# Side-chain swaps in a nanobody modelled against a crAss001_48 related protein

The target was a crAss001_48 related protein from Fibrobacter.

Target sequence: MEETKVNNELRAPTDIQVVAKVRSNTMVVCELAYERDTTSQMLTKLKKAIEADPKAVSAHHKDLWRKQAKAMQEYVDVLGERIKDLIDNG

Starting nanobody, numbered sequentially along the chain: QVQLVQSGGGLVQAGGSLRLSCAASVRVSDINLMGWYRQAPGKQRELVADITSRGRTNYADSGKGRFTISRDNAKNTVYLQMNRLKPEDTAVYYCHAIDLDSPQALAWGQGTQVTVSS

The predicted pose of the binder on its target:
């Protein structure tokens, strides 16, 4: 079983537009859903770090964590909108 | 996150039929997309068929005309009816779902073996 090859195919975001051009919207939707879910998991971890407010991390770097979390949330939201549009209208 | 439980695979002679089932832990009419991928030994996982919450279906060329995806809302299950099976259809078949109402939108079933003997 070539599980590693399958994961690489599904996790190659630079190929998303090429896949949409040549293959069905369903293939693109699954790749987008994987990316959204992965980013959302990383966002959850970042939010926990922000909430923990560790003394070893500078105030400036904690501000960068908050900016990163906002950007990641916006990305997750847009990916969800793209997935819904492709499913509903494609 | 949606849980998917598959059943219905097995060994069948060429020309035969099988029906695969995928039961979901939430109402299938509320799931944005459900469908089937397959993976043969040494090959990449490929789409077979899918169905949207509104009932729109899509089929890969390899099974078009032989395979039918459907859903039964009362049983909370999606089916893949496979007719005129060929040895080339031998693979592990994976059910998948995309449910944007879940924190983890993408879900996969455990896989079921389909073996078509000549």
């Amino acid at each position: 079983m070539e599980e590693t090859k399958v994961n690489n195919e599904l996790r190659a975001p630079t190929d998303i537009q090429v896949v949409a051009k040549v293959r069905s919207n369903t293939m693109v939707v699954c790749e987008l859903a994987y990316e959204r879910d992965t980013t959302s998991q990383m966002l959850t971890k970042l939010k926990k770090a922000i909430e923990a407010d560790p003394k070893a991390v500078s105030a400036h770097h904690k501000d960068l964590w908050r900016k990163q979390a906002k950007a990641m949330q916006e990305y997750v939201d847009v990916l969800g909108e793209r997935i819904k549009d492709l499913i509903d209208n494609g | 996150q949606v849980q998917l439980v598959q059943s219905g695979g097995g060994l069948v002679q060429a020309g035969g039929s099988l029906r695969l089932s995928c039961a979901a832990s939430v109402r299938v009419s509320d799931i944005n997309l459900m469908g089937w991928y397959r993976q043969a030994p040494g090959k990449q996982r490929e789409l077979v068929a899918d169905i949207t919450s509104r009932g729109r279906t899509n089929y890969a060329d390899s099974g078009k005309g032989r395979f039918t995806i459907s859903r039964d809302n009362a049983k909370n299950t999606v089916y893949l009816q496979m007719n005129r099976l060929k040895p080339e259809d031998t693979a592990v078949y994976y059910c998948h779902a995309i449910d944007l109402d879940s924190p983890q939108a993408l879900a996969w079933g455990q896989g079921t073996q389909v073996t078509v003997s000549s």

All structures, and the effect of every swap on binding, were computed rather than measured.

## CDR3 and CDR1 along the target helices

In round 1, the I98L variant was predicted to bind worse than the parent sequence, at this stage the starting nanobody. Ile98, in CDR3, had packed against the target's Val29, Cys30, Ala33 and Ile87. Leucine kept only Ala33, reached the target's Ile83, and shifted the pose. The two side chains are isomers, so the site appeared sensitive to where the chain branches.

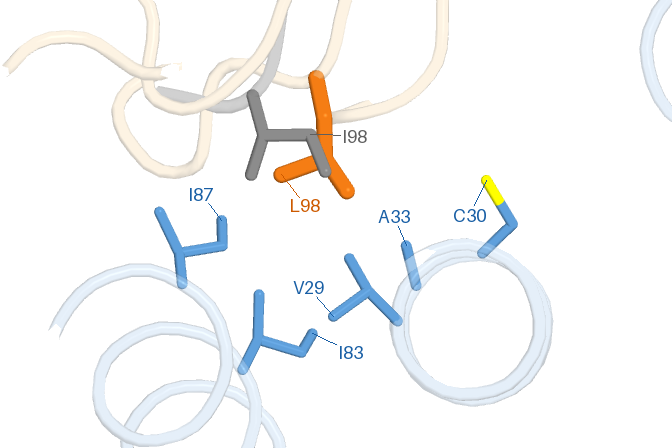
I98L beside target Val29, Cys30, Ala33, Ile83 and Ile87, with the old side chain in gray, the new one in orange and target residues in blue. Each close-up shows one of several predicted models, with close polar atoms joined by dashes; only those that persist from model to model count as bonds in the text.

The computed binding call for N32G+S53D in round 2 was a loss. Glycine gave up most of the packing that CDR1 Asn32 had made on target Ile87, while Asp53 in CDR2 placed a negative charge near target Asp88. Either lost packing or charge repulsion could have been responsible.

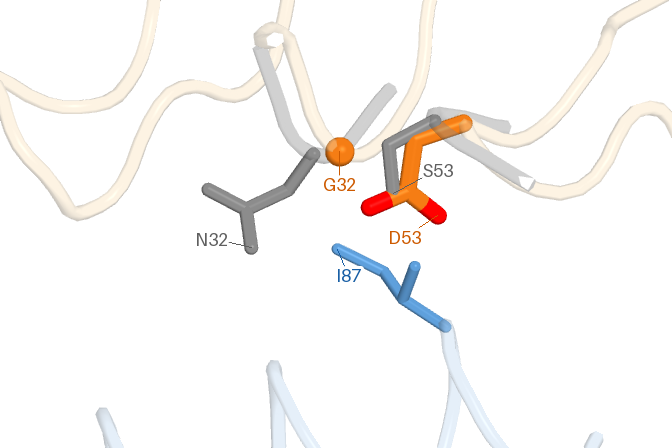
N32G+S53D, shown with target Ile87.

In round 3, predicted binding by the I98F variant trailed that of the parent sequence by a wide margin. No reliable pose emerged, so the new contacts could not be read. An aromatic ring was probably too bulky for the space that isoleucine had filled between the target's helices.

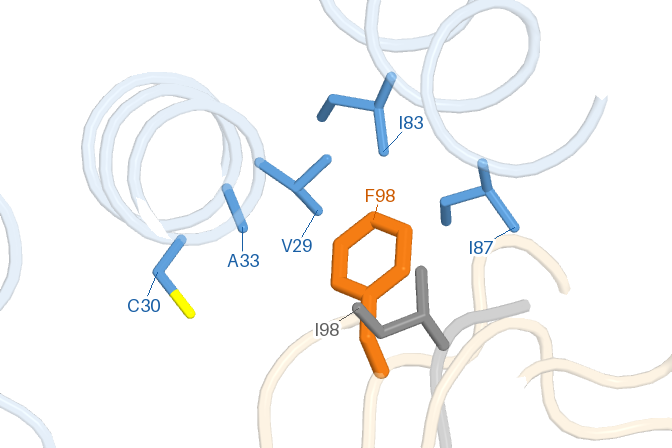
I98F with target Val29, Cys30, Ala33, Ile83 and Ile87.

Following I98F+L106R in round 4, modelled binding was sharply reduced, again without a dependable pose. Leu106, in CDR3, had packed on target Tyr34 and hydrogen-bonded through its backbone to target Asp37. Because I98F alone had done comparable damage, the round showed only that arginine did not rescue it.

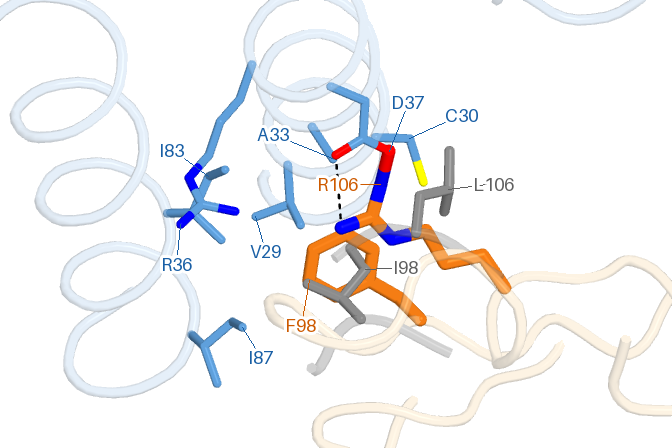
I98F+L106R with target Val29, Cys30, Ala33, Arg36, Asp37, Ile83 and Ile87.

In comparison to the parent sequence, the binder carrying N32Q+L100I in round 5 showed a loss of predicted affinity. Gln32 still lay against target Ile87. Ile100, in CDR3, kept leucine's packing on target Ile83 and Lys84 and added a backbone hydrogen bond to target Arg36. However, the pose moved and framework Tyr37 left target Cys30, which may have outweighed the new bond.

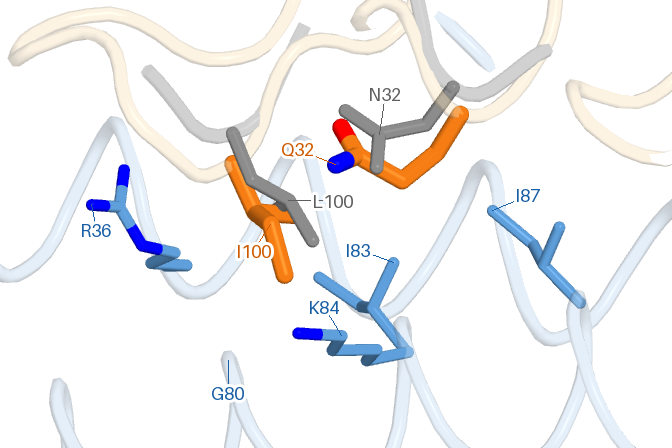
N32Q+L100I with target Arg36, Gly80, Ile83, Lys84 and Ile87.

Relative to the parent sequence, I31L in round 6 greatly weakened the predicted association, and the pose became uncertain. Ile31, in CDR1, had made no consistent contact with the target, so the contacts offered no explanation. An indirect effect on loop shape was one possibility.

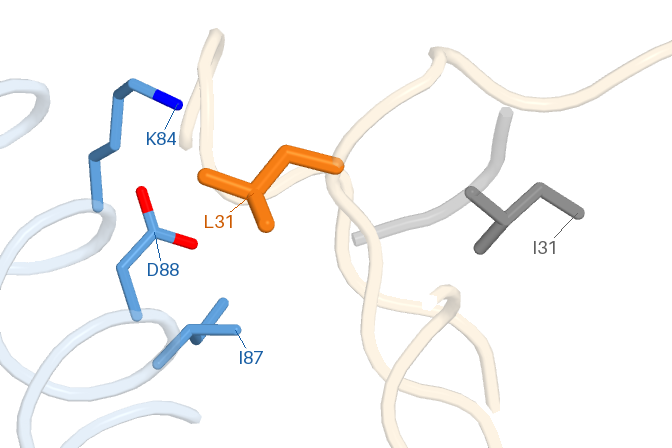
I31L, overlaid on the parent's pose, with target Lys84, Ile87 and Asp88.

According to the prediction for round 7, the Q104W+A105K variant bound far worse than the parent sequence and had no well-defined pose. In CDR3, Gln104 had only grazed target Asp37 and Gln41, while the backbone of Ala105 had hydrogen-bonded to that aspartate. Tryptophan may have crowded the helix, or lysine may have been repelled by target Arg36.

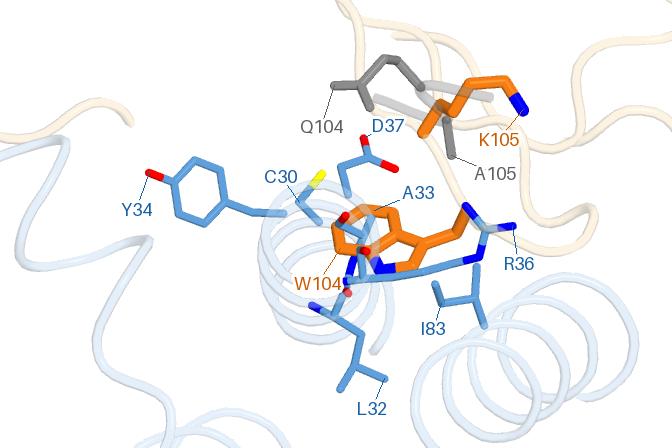
Q104W+A105K, overlaid on the parent's pose, with target Cys30, Leu32, Ala33, Tyr34, Arg36, Asp37 and Ile83.

## CDR2 and the helix ends

The computed binding call for D50A+R56K in round 8 was essentially no change. These CDR2 swaps removed the hydrogen bonds from Asp50 to target Thr26 and from Arg56 to the backbone of target Ile87 and Asp88. The binder's Leu106 and Trp108 gained packing on target Cys30, while its Asn32 and Ile98 lost some of theirs. The hydrogen bonds were apparently dispensable, or their loss was offset by repacking.

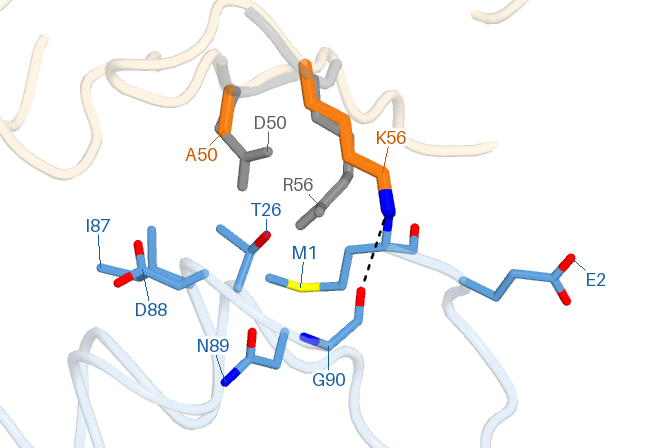
D50A+R56K with target Met1, Glu2, Thr26, Ile87, Asp88, Asn89 and Gly90.

In round 9, predicted binding by the N32D+N58K variant resembled that of the parent sequence. Asp32 largely withdrew from target Ile87. In CDR2, Asn58 had only brushed target Ser24 and Thr26, whereas the longer lysine hydrogen-bonded to the backbone of target Gly90. The effects may have cancelled or both been small, and the starting nanobody remained the parent.

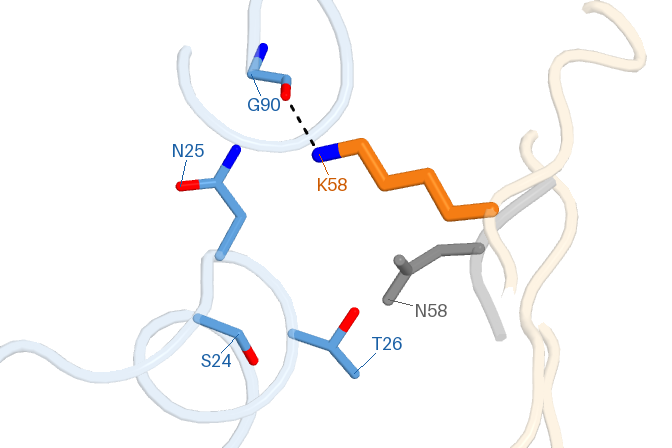
N58K with target Ser24, Asn25, Thr26 and Gly90.

## The surface around target Ile87 and Thr26

Following L33M+P103E in round 10, modelled binding was enhanced. In CDR1, Leu33 had packed only on target Ile87, but the longer, flexible methionine also reached target Thr26. In CDR3, Pro103 had scarcely met the target, whereas Glu103 formed a backbone hydrogen bond to target Arg36. Both gains were plausible contributors, and neither was tested alone. The pair entered the parent sequence.

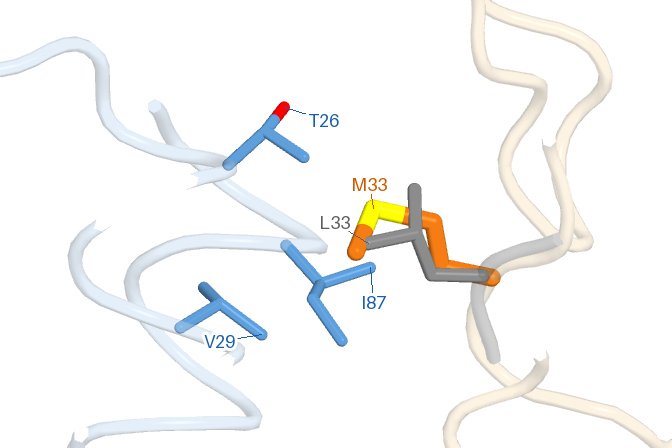
L33M with target Thr26, Val29 and Ile87.

In comparison to this new parent, the binder carrying I31L+N32K in round 11 showed a loss of predicted affinity. Leu31, like isoleucine, made no lasting target contact, although the pose did not dissolve as it had in round 6. Lys32 kept the packing on target Ile87 and added a salt bridge to target Asp88, so the contacts did not account for the decline.

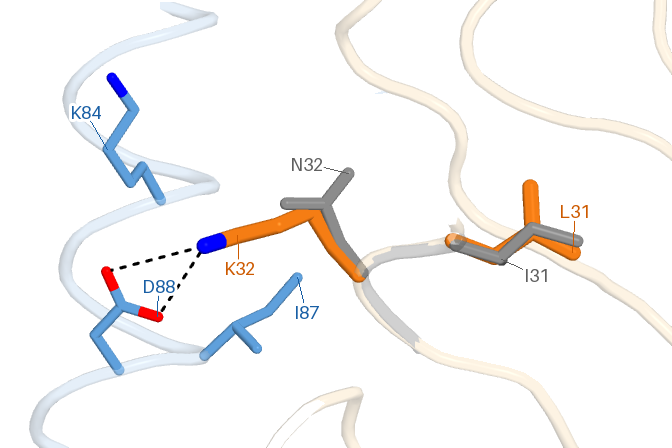
I31L+N32K with target Lys84, Ile87 and Asp88, the parent overlaid on the new pose.

Relative to the parent sequence, N32K alone in round 12 weakened the predicted association. Lysine again lay on target Ile87 and paired with target Asp88. The salt bridge may not have repaid the cost of desolvating the charges and restraining a long side chain.

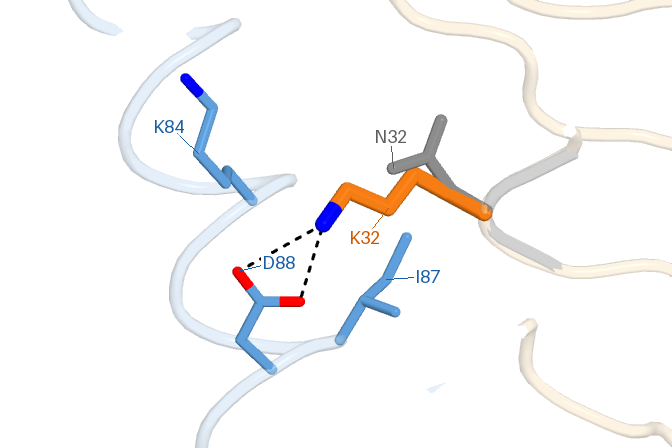
N32K with target Lys84, Ile87 and Asp88, the parent overlaid on the new pose.

According to the prediction for round 13, the N32K+D101S variant bound worse than the parent sequence. Lys32 made the same contacts as before, and CDR3 position 101 stayed clear of the target as either aspartate or serine. Removing that negative charge did not make up for the lysine.

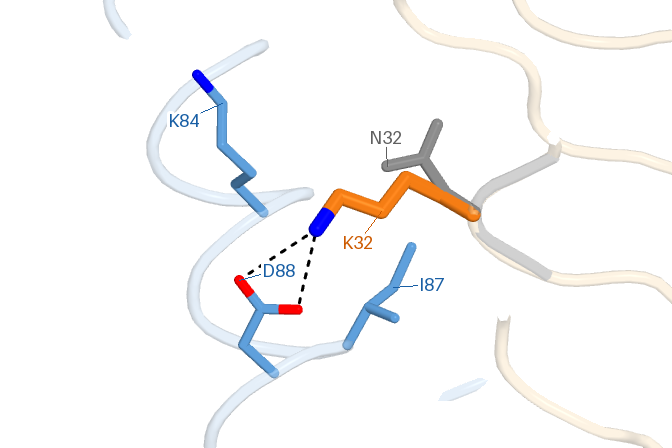
N32K with target Lys84, Ile87 and Asp88, the parent overlaid on the new pose.

The computed binding call for N32K+H96F in round 14 was a gain. His96, at the base of CDR3, had made only glancing contact with target Thr26 and Cys30, and phenylalanine packed against both. Lys32 again paired with target Asp88, while the binder's Arg56 lost its hydrogen bond to that residue's backbone. Since N32K alone had been unfavorable, the gain most likely came from the nonpolar ring covering this patch. Both swaps were carried forward, so whether H96F would have done better without the lysine remained unknown.

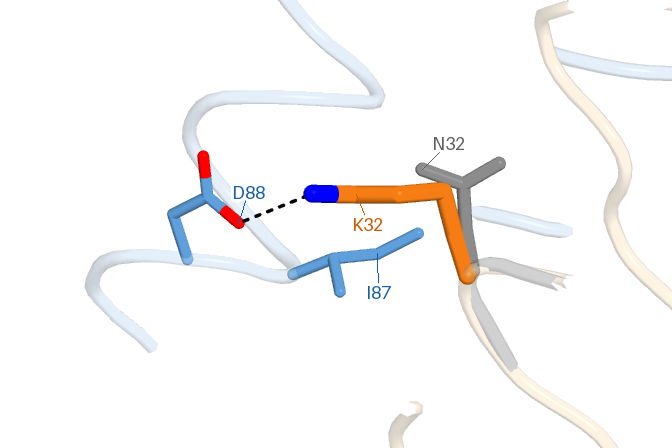
N32K with target Ile87 and Asp88, the parent overlaid on the new pose.

## CDR3 beside the helix bearing target Asp37

In round 15, predicted binding by the L106P variant fell far behind that of the parent sequence. Proline packed on target Cys30, Ala33 and Tyr34, but it has no amide hydrogen, and leucine's backbone bond to target Asp37 disappeared. The pose shifted, parting the binder's Tyr37 from target Cys30 and its Ile98 from target Ile87. The lost bond had probably helped hold the loop in register.

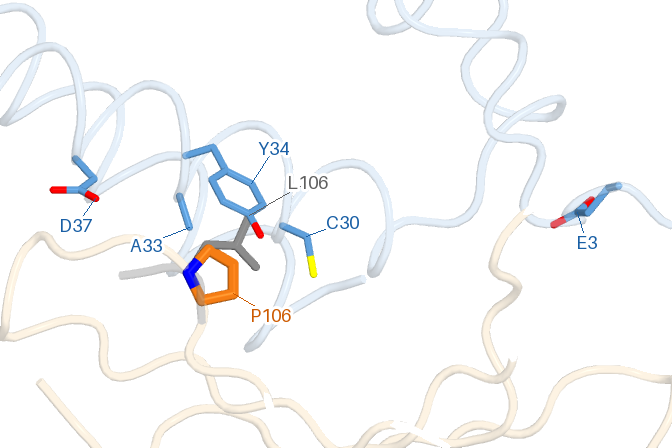
L106P with target Glu3, Cys30, Ala33, Tyr34 and Asp37.

Following L106V in round 16, modelled binding was reduced, though less than with proline. Valine preserved the backbone bond to target Asp37 but packed on target Ala33 instead of Tyr34, and the binder's Ile98 again left target Ile87. Leucine's longer reach therefore seemed to matter alongside its backbone.

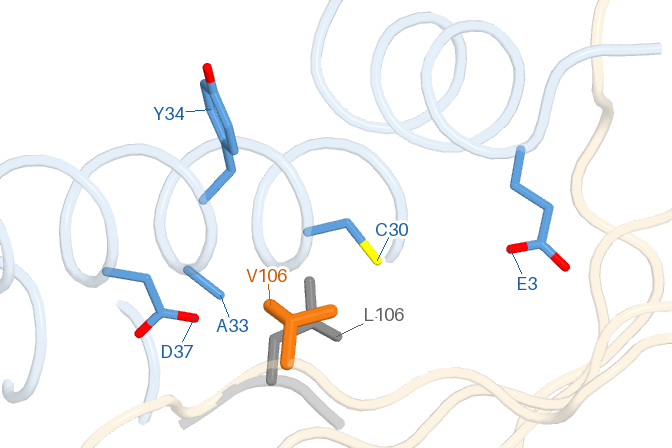
L106V with target Glu3, Cys30, Ala33, Tyr34 and Asp37.

In comparison to the parent sequence, the binder carrying I98N in round 17 showed a large loss of predicted affinity. Isoleucine had packed on target Val29, Cys30 and Ile87, and asparagine retained only Val29. With the leucine and phenylalanine results, this suggested that the site required both a nonpolar side chain and a closely matched shape.

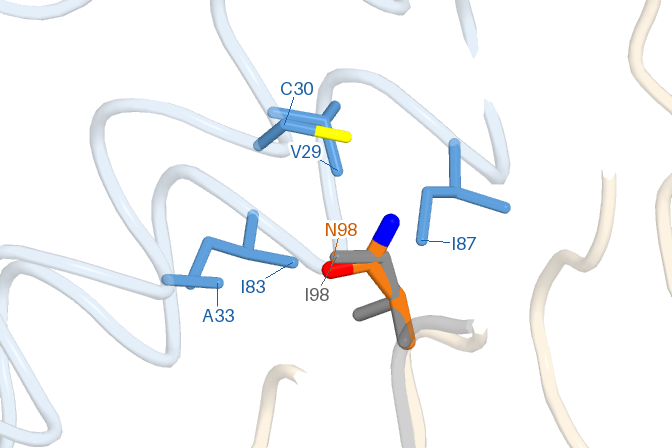
I98N with target Val29, Cys30, Ala33, Ile83 and Ile87.

Relative to the parent sequence, A105F in round 18 strengthened the predicted association, and the swap was retained. Phenylalanine kept alanine's backbone bond to target Asp37 and added packing on target Arg36 and Ile83, displacing the binder's Leu100 from the latter. The ring probably filled space between the helices that alanine had left open. Bulk at this position was thus unlikely to have been, by itself, the problem in round 7.

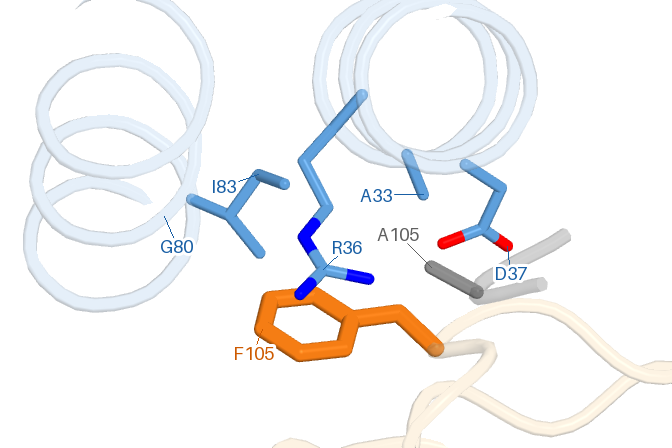
A105F with target Ala33, Arg36, Asp37, Gly80 and Ile83.

According to the prediction for round 19, the L100M+L106P variant bound far worse than the parent sequence. Met100 extended leucine's packing from target Lys84 to Gly80 and Ile83, but Pro106 again lacked the bond to target Asp37. The binder's Tyr37, Leu47 and Ile98 lost contact with target Cys30, Met27 and Ile87, respectively. The resemblance to round 15 pointed to proline, leaving the value of methionine unresolved.

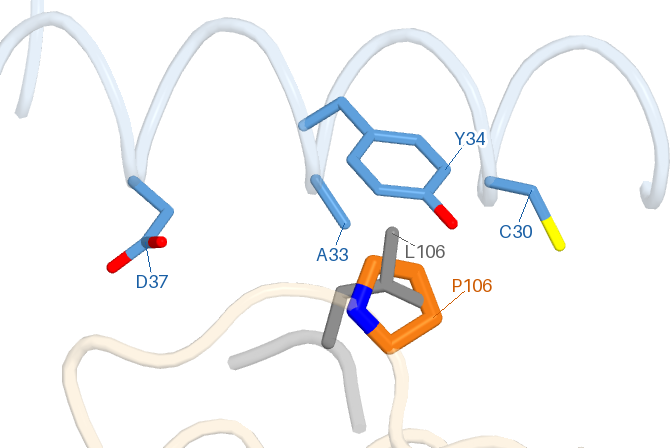
L106P with target Cys30, Ala33, Tyr34 and Asp37.

## The assembled interface

The best design, from round 18, carried N32K+L33M+H96F+P103E+A105F. It was predicted to bind far better than the starting nanobody, with a confidently modelled interface.

Final sequence: QVQLVQSGGGLVQAGGSLRLSCAASVRVSDIKMMGWYRQAPGKQRELVADITSRGRTNYADSGKGRFTISRDNAKNTVYLQMNRLKPEDTAVYYCFAIDLDSEQFLAWGQGTQVTVSS

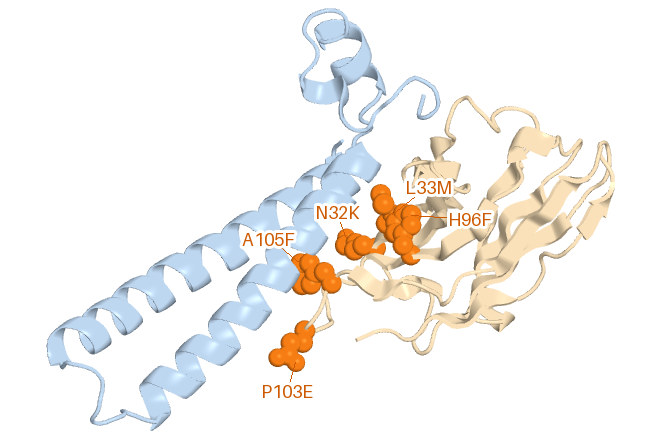
The final complex, with the target in pale blue, the binder in pale orange and the side chains that differ from the start as orange spheres.

The predictions favored close nonpolar packing across the target's helices. Binder Ile98 sat against target Val29 and Ile87, and was preferred to leucine, phenylalanine and asparagine. Aromatic rings suited binder position 96, over target Thr26 and Cys30, and position 105, against target Arg36 and Ile83. Binder Met33 spanned target Thr26 and Ile87, although its benefit was never separated from that of Glu103. Framework Tyr37 and Leu47 covered target Cys30, Thr26 and Met27.

The main polar anchor appeared to be target Asp37, held by the backbone of binder residues 105 and 106, with leucine favored at 106 for its reach to target Tyr34. The predictions argued against proline or valine at 106 and, less consistently in degree, against variants with leucine at 31. They gave little reward to polar contacts at the rim: the CDR2 hydrogen bonds could be given up, and a lysine added only to pair with target Asp88 lowered predicted binding.